User: Which surface of crustacean hyperglycemic hormone A, from Decapoda, does this 85-residue minibinder cover?

Target: QVFDQACKGVYDRAIFKKLDRVCDDCYNLYRKPYVAVSCRGNCYNNLVFRQCLEELFLGNGFNEYISGVQTV

Starting binder: HEEERRRRMMIKHMIMNTVRHALTTIIFSIMDDLAEELEKIDEEVGSEEVAEASQRLEDDTFAALLEIYRGILRELEKILDALLN

The two are predicted to dock like this:
Amino acid sequence: QVFDQACKGVYDRAIFKKLDRVCDDCYNLYRKPYVAVSCRGNCYNNLVFRQCLEELFLGNGFNEYISGVQTV
Amino acid sequence: HEEERRRRMMIKHMIMNTVRHALTTIIFSIMDDLAEELEKIDEEVGSEEVAEASQRLEDDTFAALLEIYRGILRELEKILDALLN
């Protein structure tokens, strides 16, 4: 369980809410503790988060989430 | 004829998405089990070295499983292209 409010890019709270929602939705979809913890790792800049995003939107036009991860 | 091509593309994407979801579910189940076993080892040994090695193993395992996942989806797409065209 990692709480890191001071990620290097220092982001808008609204962007972090969107990233956290991706992880919450992914956990609701798979219900594995590994997902909940790992999705938020490295300020959402990790392969679990990207896999979650792909599964939730399956390549639809939600590039907004991907841009947010890359910027963080 | 263009409509038939679009329908085949739709069927292909539905099958691909179904398999993608199933594989991702399996991968996360594997990772959850691995993380649980590694946590038991961390509790028994409790060294920083073991914790760092455990995290590296988790990350490397997930990355490796994703490469397998991508390979499976590539082959499935080839099969579907042959069957639907």
């Amino acid at each position: 369980q990692v709480f890191d409010q001071a990620c290097k890019g220092v982001y808008d709270r609204a962007i972090f809410k969107k990233l956290d929602r991706v992880c919450d939705d992914c956990y609701n979809l798979y219900r594995k503790p590994y997902v909940a913890v790992s999705c938020r790792g490295n300020c959402y800049n990790n392969l679990v988060f990207r896999q979650c995003l792909e599964e939730l939107f399956l390549g639809n036009g939600f590039n907004e989430y991907i841009s947010g991860v890359q910027t963080v | 004829h263009e409509e038939e091509r679009r329908r085949r593309m739709m069927i292909k994407h539905m099958i691909m998405n179904t398999v993608r979801h199933a594989l991702t579910t399996i991968i996360f189940s594997i990772m959850d089990d691995l993380a649980e076993e590694l946590e038991k080892i961390d509790e028994e040994v409790g060294s920083e070295e073991v914790a760092e090695a455990s995290q590296r193993l988790e990350d490397d395992t997930f990355a490796a499983l994703l490469e397998i996942y991508r390979g499976i989806l590539r082959e499935l797409e080839k099969i579907l292209d042959a069957l639907l065209n």

Reply: It covers a mostly helical face, where the target's Leu29, Tyr30, Tyr34, Leu47, Val48 and Leu58 offer nonpolar surface beside its polar Gln51 and Glu55. The binder's first helix contributes Arg20, His21, Thr24, Phe28, Met31 and Asp32, and its second adds Phe62, Leu66 and Tyr69. All structures and outcomes here are computed, not measured. Each round is compared with the current lead, initially the starting binder.

User: What does R20E/L66I do?

Reply: It is strongly disfavored by the calculation. Binder Arg20 lies against target Glu55 and Leu58, and binder Leu66 against target Leu47 and Gln51. The variant has no reliable placement. Repulsion between the new glutamate and target Glu55 is plausible, though isoleucine's branching may also fit poorly.

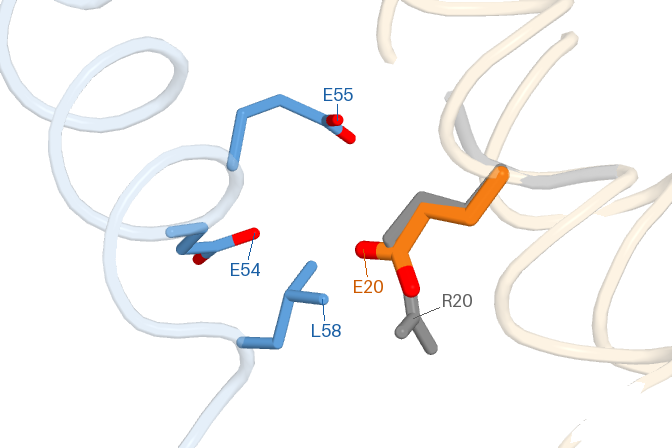
R20E is overlaid on the earlier pose, with the old side chain gray, the new one orange, and target Glu54, Glu55 and Leu58 blue. Here and below, any dashes link polar atoms that lie close in one sampled model; the text goes by what most predictions agree on, which may be fewer bonds.

User: How about H13M/H21M?

Reply: The calculation favors this pair, which becomes the current lead. Binder His13 has no steady partner, whereas Met13 reaches target Tyr65. Binder Met21 keeps the histidine's contact with target Leu29 but loses Tyr30. Flexible, nonpolar methionine probably suits these hydrophobic neighbors, although neither mutation can be credited alone.

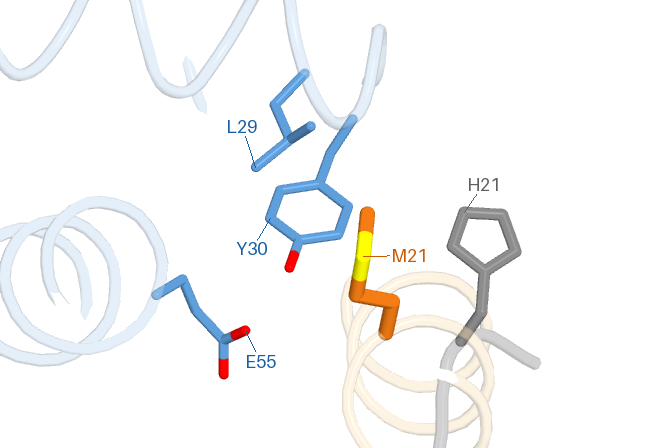
H21M is shown with target Leu29, Tyr30 and Glu55.

User: And F28I/D32I?

Reply: This round is heavily disfavored. In the lead, binder Phe28 nestles among target Tyr30, Lys32, Tyr34 and Val35, while binder Asp32 hydrogen-bonds to the backbone of target Tyr34. Isoleucine supplies neither the broad ring nor the side-chain acceptor, which may explain why no dependable complex emerges.

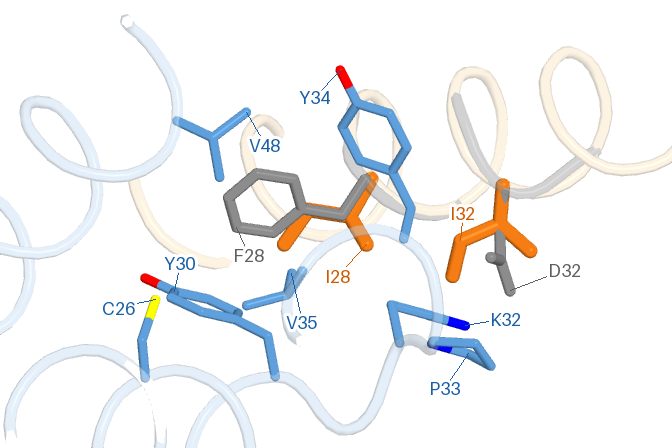
F28I/D32I is overlaid on the earlier pose beside target Tyr30, Lys32, Pro33, Tyr34 and Val35.

User: What happens with M31R/F62L/L66F?

Reply: It is disfavored by a wide margin. Binder Met31 rests on target Tyr34, and binder Phe62 and Leu66 together cover target Leu47, Val48 and Gln51. Adding a charge and swapping the two hydrophobic shapes could spoil that fit, but the variant's position is too uncertain to tell.

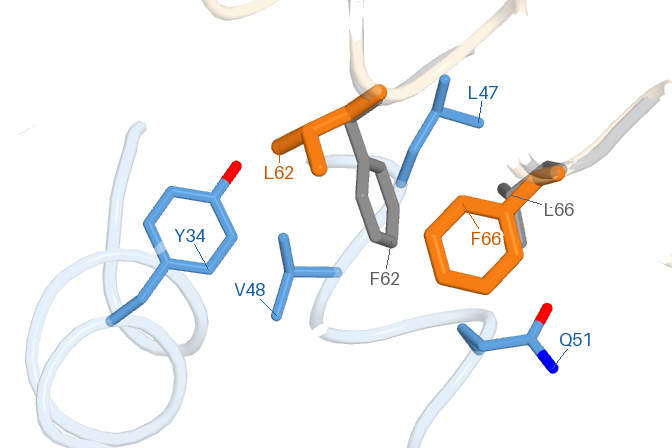
F62L/L66F is superimposed on the earlier pose near target Tyr34, Leu47, Val48 and Gln51.

User: How does R20W/M21W/E58V fare?

Reply: The calculation disfavors it. Binder Trp20 lies across target Glu54, Glu55 and Leu58, without the salt bridge that the lead's arginine makes to Glu55. Binder position 21 trades target Leu29 for Tyr30, and binder Val58 settles against target Tyr34. Elsewhere, binder Arg70 pairs with target Glu54, and binder Asp32 loses target Pro33. The gains apparently fail to offset the losses.

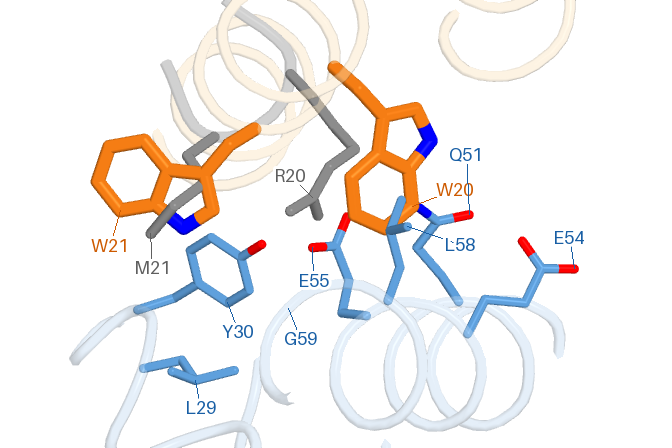
R20W/M21W appears with target Leu29, Tyr30, Glu54, Glu55 and Leu58.

User: What about R20Y/D32M?

Reply: That pair is strongly disfavored. It removes both binder Arg20's salt bridge to target Glu55 and binder Asp32's hydrogen bond to the target's Tyr34 backbone. Losing two separate polar anchors may be why the model cannot place it reliably.

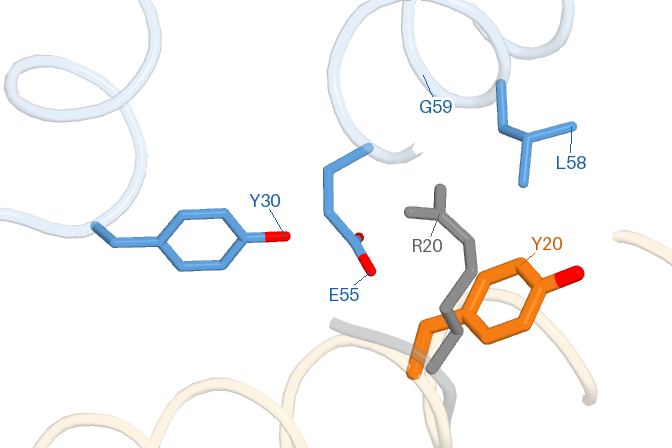
R20Y is laid onto the earlier pose beside target Tyr30, Glu55 and Leu58.

User: What comes of M10S/M31Y/A35Q?

Reply: The calculation sharply disfavors it. In the lead's first helix, Met10 meets target Tyr65, while binder Met31 leans on target Tyr34 and binder Ala35 grazes it. Serine offers less nonpolar surface, and the two larger replacements might crowd target Tyr34, though there is no trustworthy structure to confirm this.

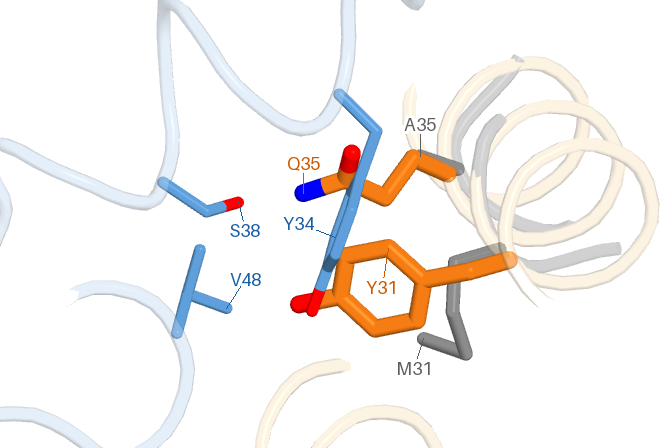
M31Y/A35Q is overlaid on the earlier pose with target Tyr34, Ser38 and Val48.

User: And N17L/T24I?

Reply: The calculation is about neutral, so the lead stays. Binder Leu17 touches target Phe62, as the asparagine does. Binder Ile24 gives up threonine's hydrogen bond to target Glu55 but stays against Tyr30 and Glu55 and adds Gln51. The hydrogen bond to target Gln51 passes from binder Tyr69 to Arg70. Extra packing may roughly balance the lost bond.

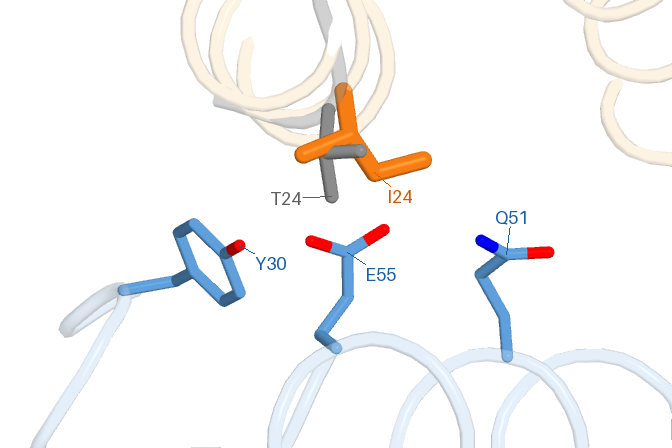
T24I is shown among target Tyr30, Gln51 and Glu55.

User: What is the outcome for N17D/L66K?

Reply: It is heavily disfavored, with no convincing docked arrangement. Binder Asn17 borders target Phe62, and binder Leu66 covers target Leu47 and Gln51. Both mutations would put a charge against hydrophobic surface, where shedding water is probably costly.

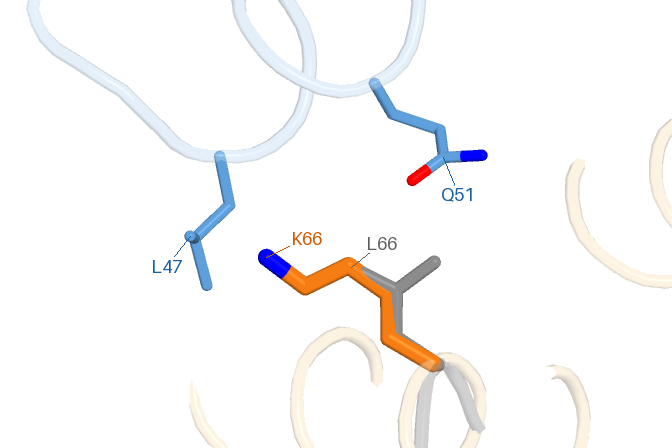
L66K is superimposed on the earlier pose beside target Leu47 and Gln51.

User: How about R20F/F62T?

Reply: This round is strongly disfavored, and its geometry is uncertain. Phenylalanine at binder position 20 cannot pair with target Glu55 as arginine does. On the second helix, threonine is probably too short to replace the ring spanning target Leu47, Val48 and Gln51.

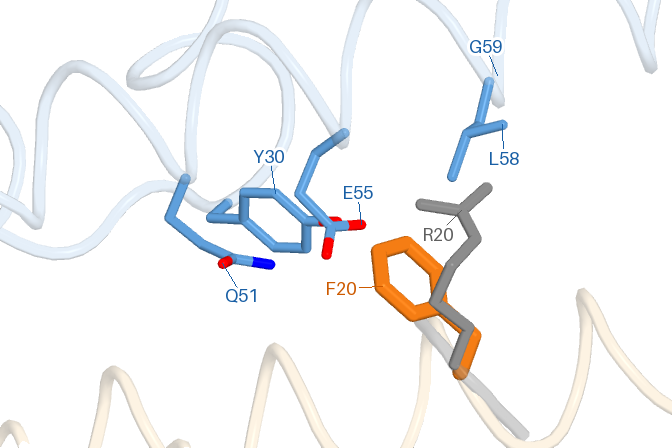
R20F is laid onto the earlier pose near target Tyr30, Gln51, Glu55 and Leu58.

User: What does M13L/R20Y give?

Reply: The calculation disfavors it by a large margin and finds no reliable complex. Leucine keeps binder position 13 nonpolar beside target Tyr65, so suspicion falls more on the lost salt bridge between binder Arg20 and target Glu55. Leucine's shorter reach could still contribute.

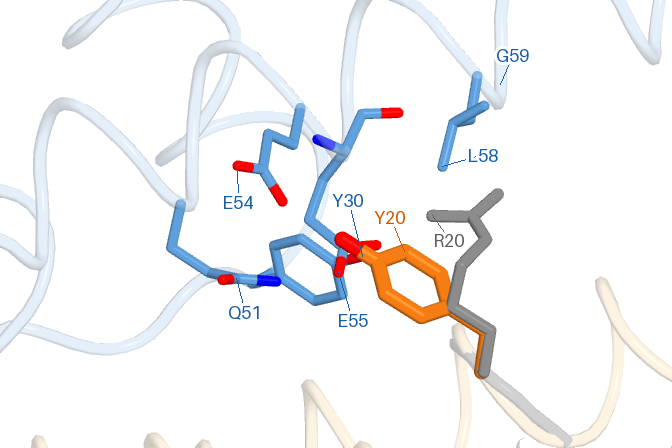
R20Y is overlaid on the earlier pose with target Glu54, Glu55 and Leu58.

User: And A35G/F62N?

Reply: These mutations are sharply disfavored, leaving the binder without a settled position. A small polar asparagine would likely cover target Leu47 and Val48 poorly compared with binder Phe62. Binder Ala35 only brushes target Tyr34, but glycine could loosen the first helix.

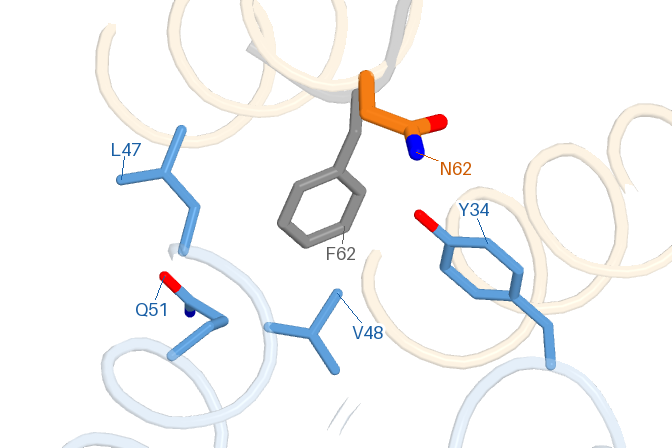
F62N is superimposed on the earlier pose beside target Tyr34, Leu47, Val48 and Gln51.

User: Where does N17L/D32Y/A63V land?

Reply: It is disfavored by the calculation. Binder Tyr32 stays against target Pro33 and Tyr34 but lacks aspartate's backbone hydrogen bond, a plausible cost. Binder Leu17 still meets target Phe62, and binder Val63, like alanine, hardly reaches target Leu47. Binder Tyr69 also loses its bond to target Gln51. New contacts from binder Met21, Thr25 and Glu58 to target Tyr30, Lys32 and Tyr34, respectively, seem not to compensate.

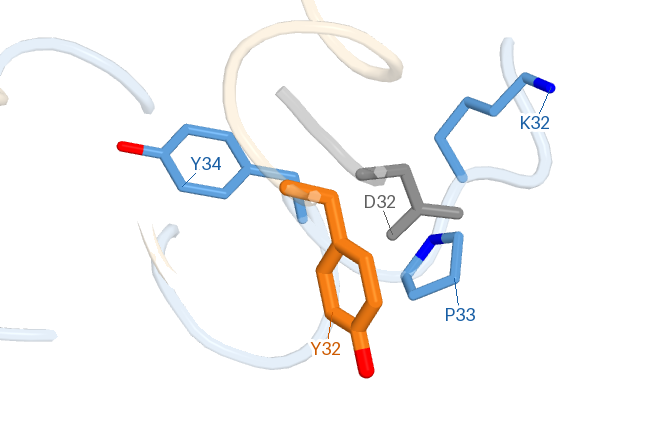
D32Y appears beside target Lys32, Pro33 and Tyr34.

User: What about D32T/F62W/Y69M?

Reply: The calculation heavily disfavors it and gives no dependable placement. Binder Asp32 bonds to the target's Tyr34 backbone, and binder Tyr69 to target Gln51 and Glu55. Threonine may not reach the first partner, and methionine cannot replace tyrosine's hydroxyl. Tryptophan may also be too bulky for the site by target Leu47 and Val48.

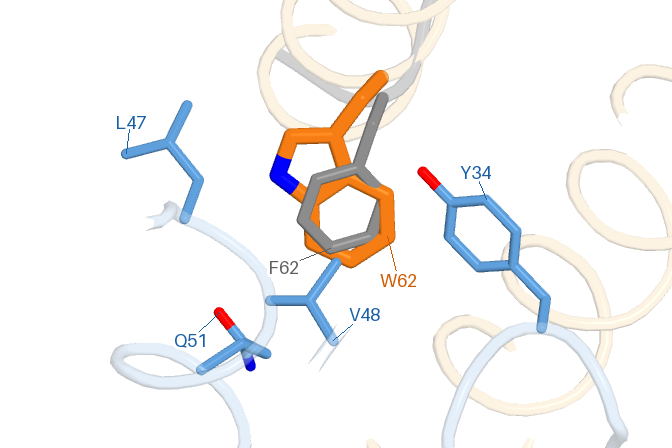
F62W is shown with target Tyr34, Leu47, Val48 and Gln51.

User: How does N17I/T24M do?

Reply: It is favored by the calculation and becomes the current lead. Binder Ile17 retains the contact with target Phe62. Binder Met24 loses threonine's hydrogen bond to target Glu55 but lies along Tyr30, Gln51 and Glu55, and binder Arg70 replaces Tyr69 in bonding to target Gln51. The neutral N17L/T24I has the same partners, so contacts alone do not explain the difference. Methionine's flexibility may allow a closer fit.

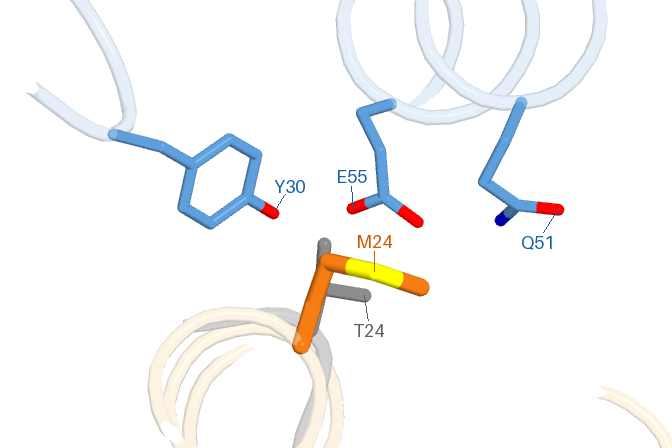
T24M appears among target Tyr30, Gln51 and Glu55.

User: And M13T/M21S/F62R?

Reply: This combination is strongly disfavored, with no credible docking. Shorter polar residues would probably pull binder positions 13 and 21 away from target Tyr65 and Leu29. Arginine also brings a charge to where binder Phe62 covers target Leu47 and Val48.

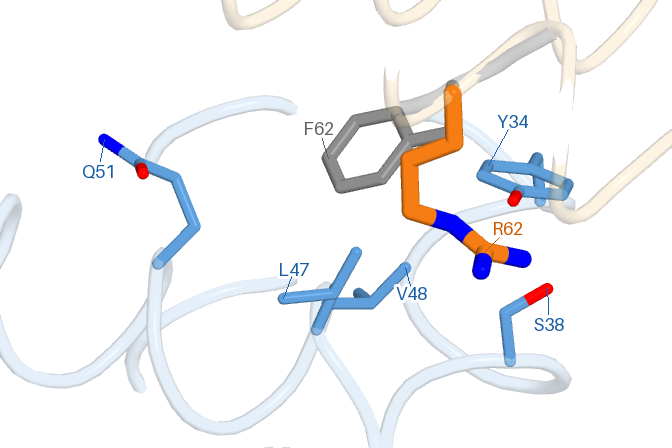
F62R is laid onto the earlier pose near target Tyr34, Leu47, Val48 and Gln51.

User: What happens with R6M/R20D?

Reply: The calculation sharply disfavors it and cannot place it with confidence. Binder Arg6 has no steady partner in this lead, but binder Arg20 forms salt bridges with target Glu54 and Glu55. Aspartate would be expected to turn that attraction into repulsion.

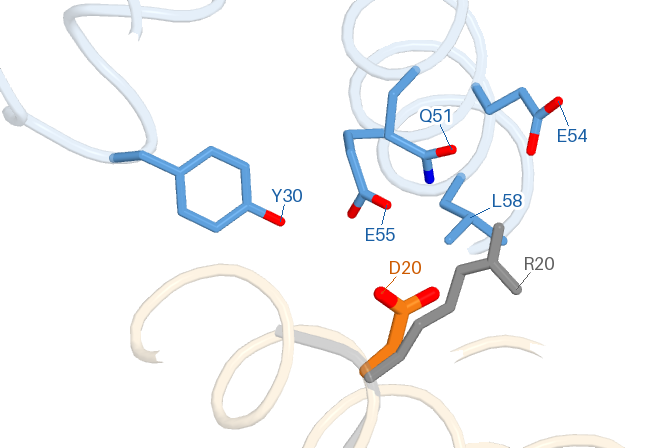
R20D is overlaid on the earlier pose beside target Glu54, Glu55 and Leu58.

User: How about I17N/Y69H/D81N?

Reply: This round is favored, and all three mutations carry into the current lead. Binder position 17 returns to asparagine and still touches target Phe62. Binder His69 only skims target Glu55, to which the tyrosine hydrogen-bonds, and binder position 81 has no steady contact either way. Binder Arg70 gains a salt bridge to target Glu54, which may help, though the mutation responsible is unclear.

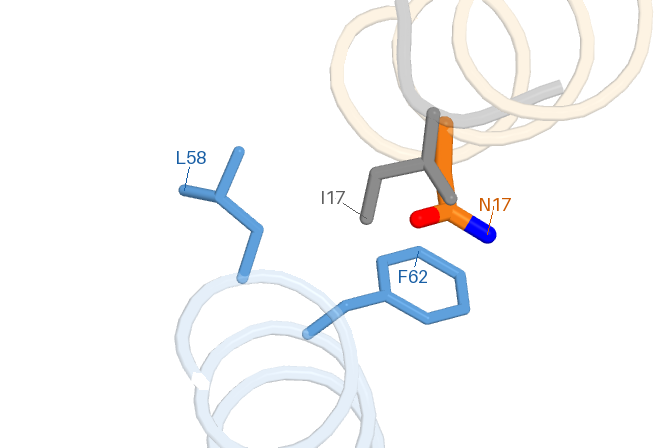
I17N is shown beside target Leu58 and Phe62.

User: What does M13S/A63I do?

Reply: It is disfavored by the calculation. Binder Met13 lies against target Phe62 and Tyr65, and serine holds neither. Binder Ile63 makes fuller contact with target Leu47 than alanine does, but binder Leu66 loses that partner, and binder Met14 and Asn17 lose target Phe62. The packing appears to loosen beyond the mutated sites.

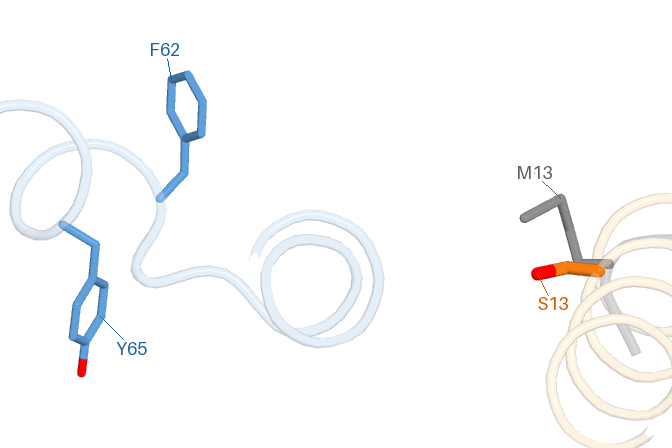
M13S appears with target Phe62 and Tyr65.

User: Which design ranks highest overall?

Reply: The one carrying H13M/H21M/T24M/Y69H/D81N, which the calculation strongly favors over the start and models with a confident interface.

Its sequence is: HEEERRRRMMIKMMIMNTVRMALMTIIFSIMDDLAEELEKIDEEVGSEEVAEASQRLEDDTFAALLEIHRGILRELEKILNALLN

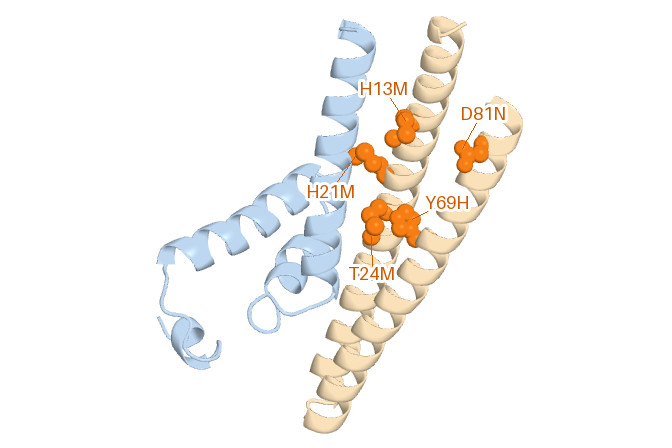
The whole final complex shows the target in pale blue and the binder in pale orange, with side chains that differ from the start as orange spheres.

User: What does this target want from a binder?

Reply: The predictions favor broad hydrophobic coverage with a few polar anchors. On the binder, that means Phe28 against target Tyr30, Tyr34 and Val35, Met31 on target Tyr34, and Phe62 with Leu66 over the patch around target Leu47. They also favor flexible nonpolar side chains along the first helix: binder Met13 by target Phe62 and Tyr65, binder Met21 by target Leu29, and binder Met24 across target Tyr30, Gln51 and Glu55.

The preferred anchors are binder Arg20 pairing with target Glu55, binder Asp32 accepting a hydrogen bond from the target's Tyr34 backbone, and binder Arg70 reaching target Gln51 and Glu54. Binder positions 17 and 69 appear more tolerant.

The predictions argue against acidic or aromatic residues at binder position 20, replacing binder Phe62 or Asp32, shrinking binder Met13 to a polar residue, and placing charges on the hydrophobic patches. Because every round combines mutations, each of these single-position preferences remains an inference.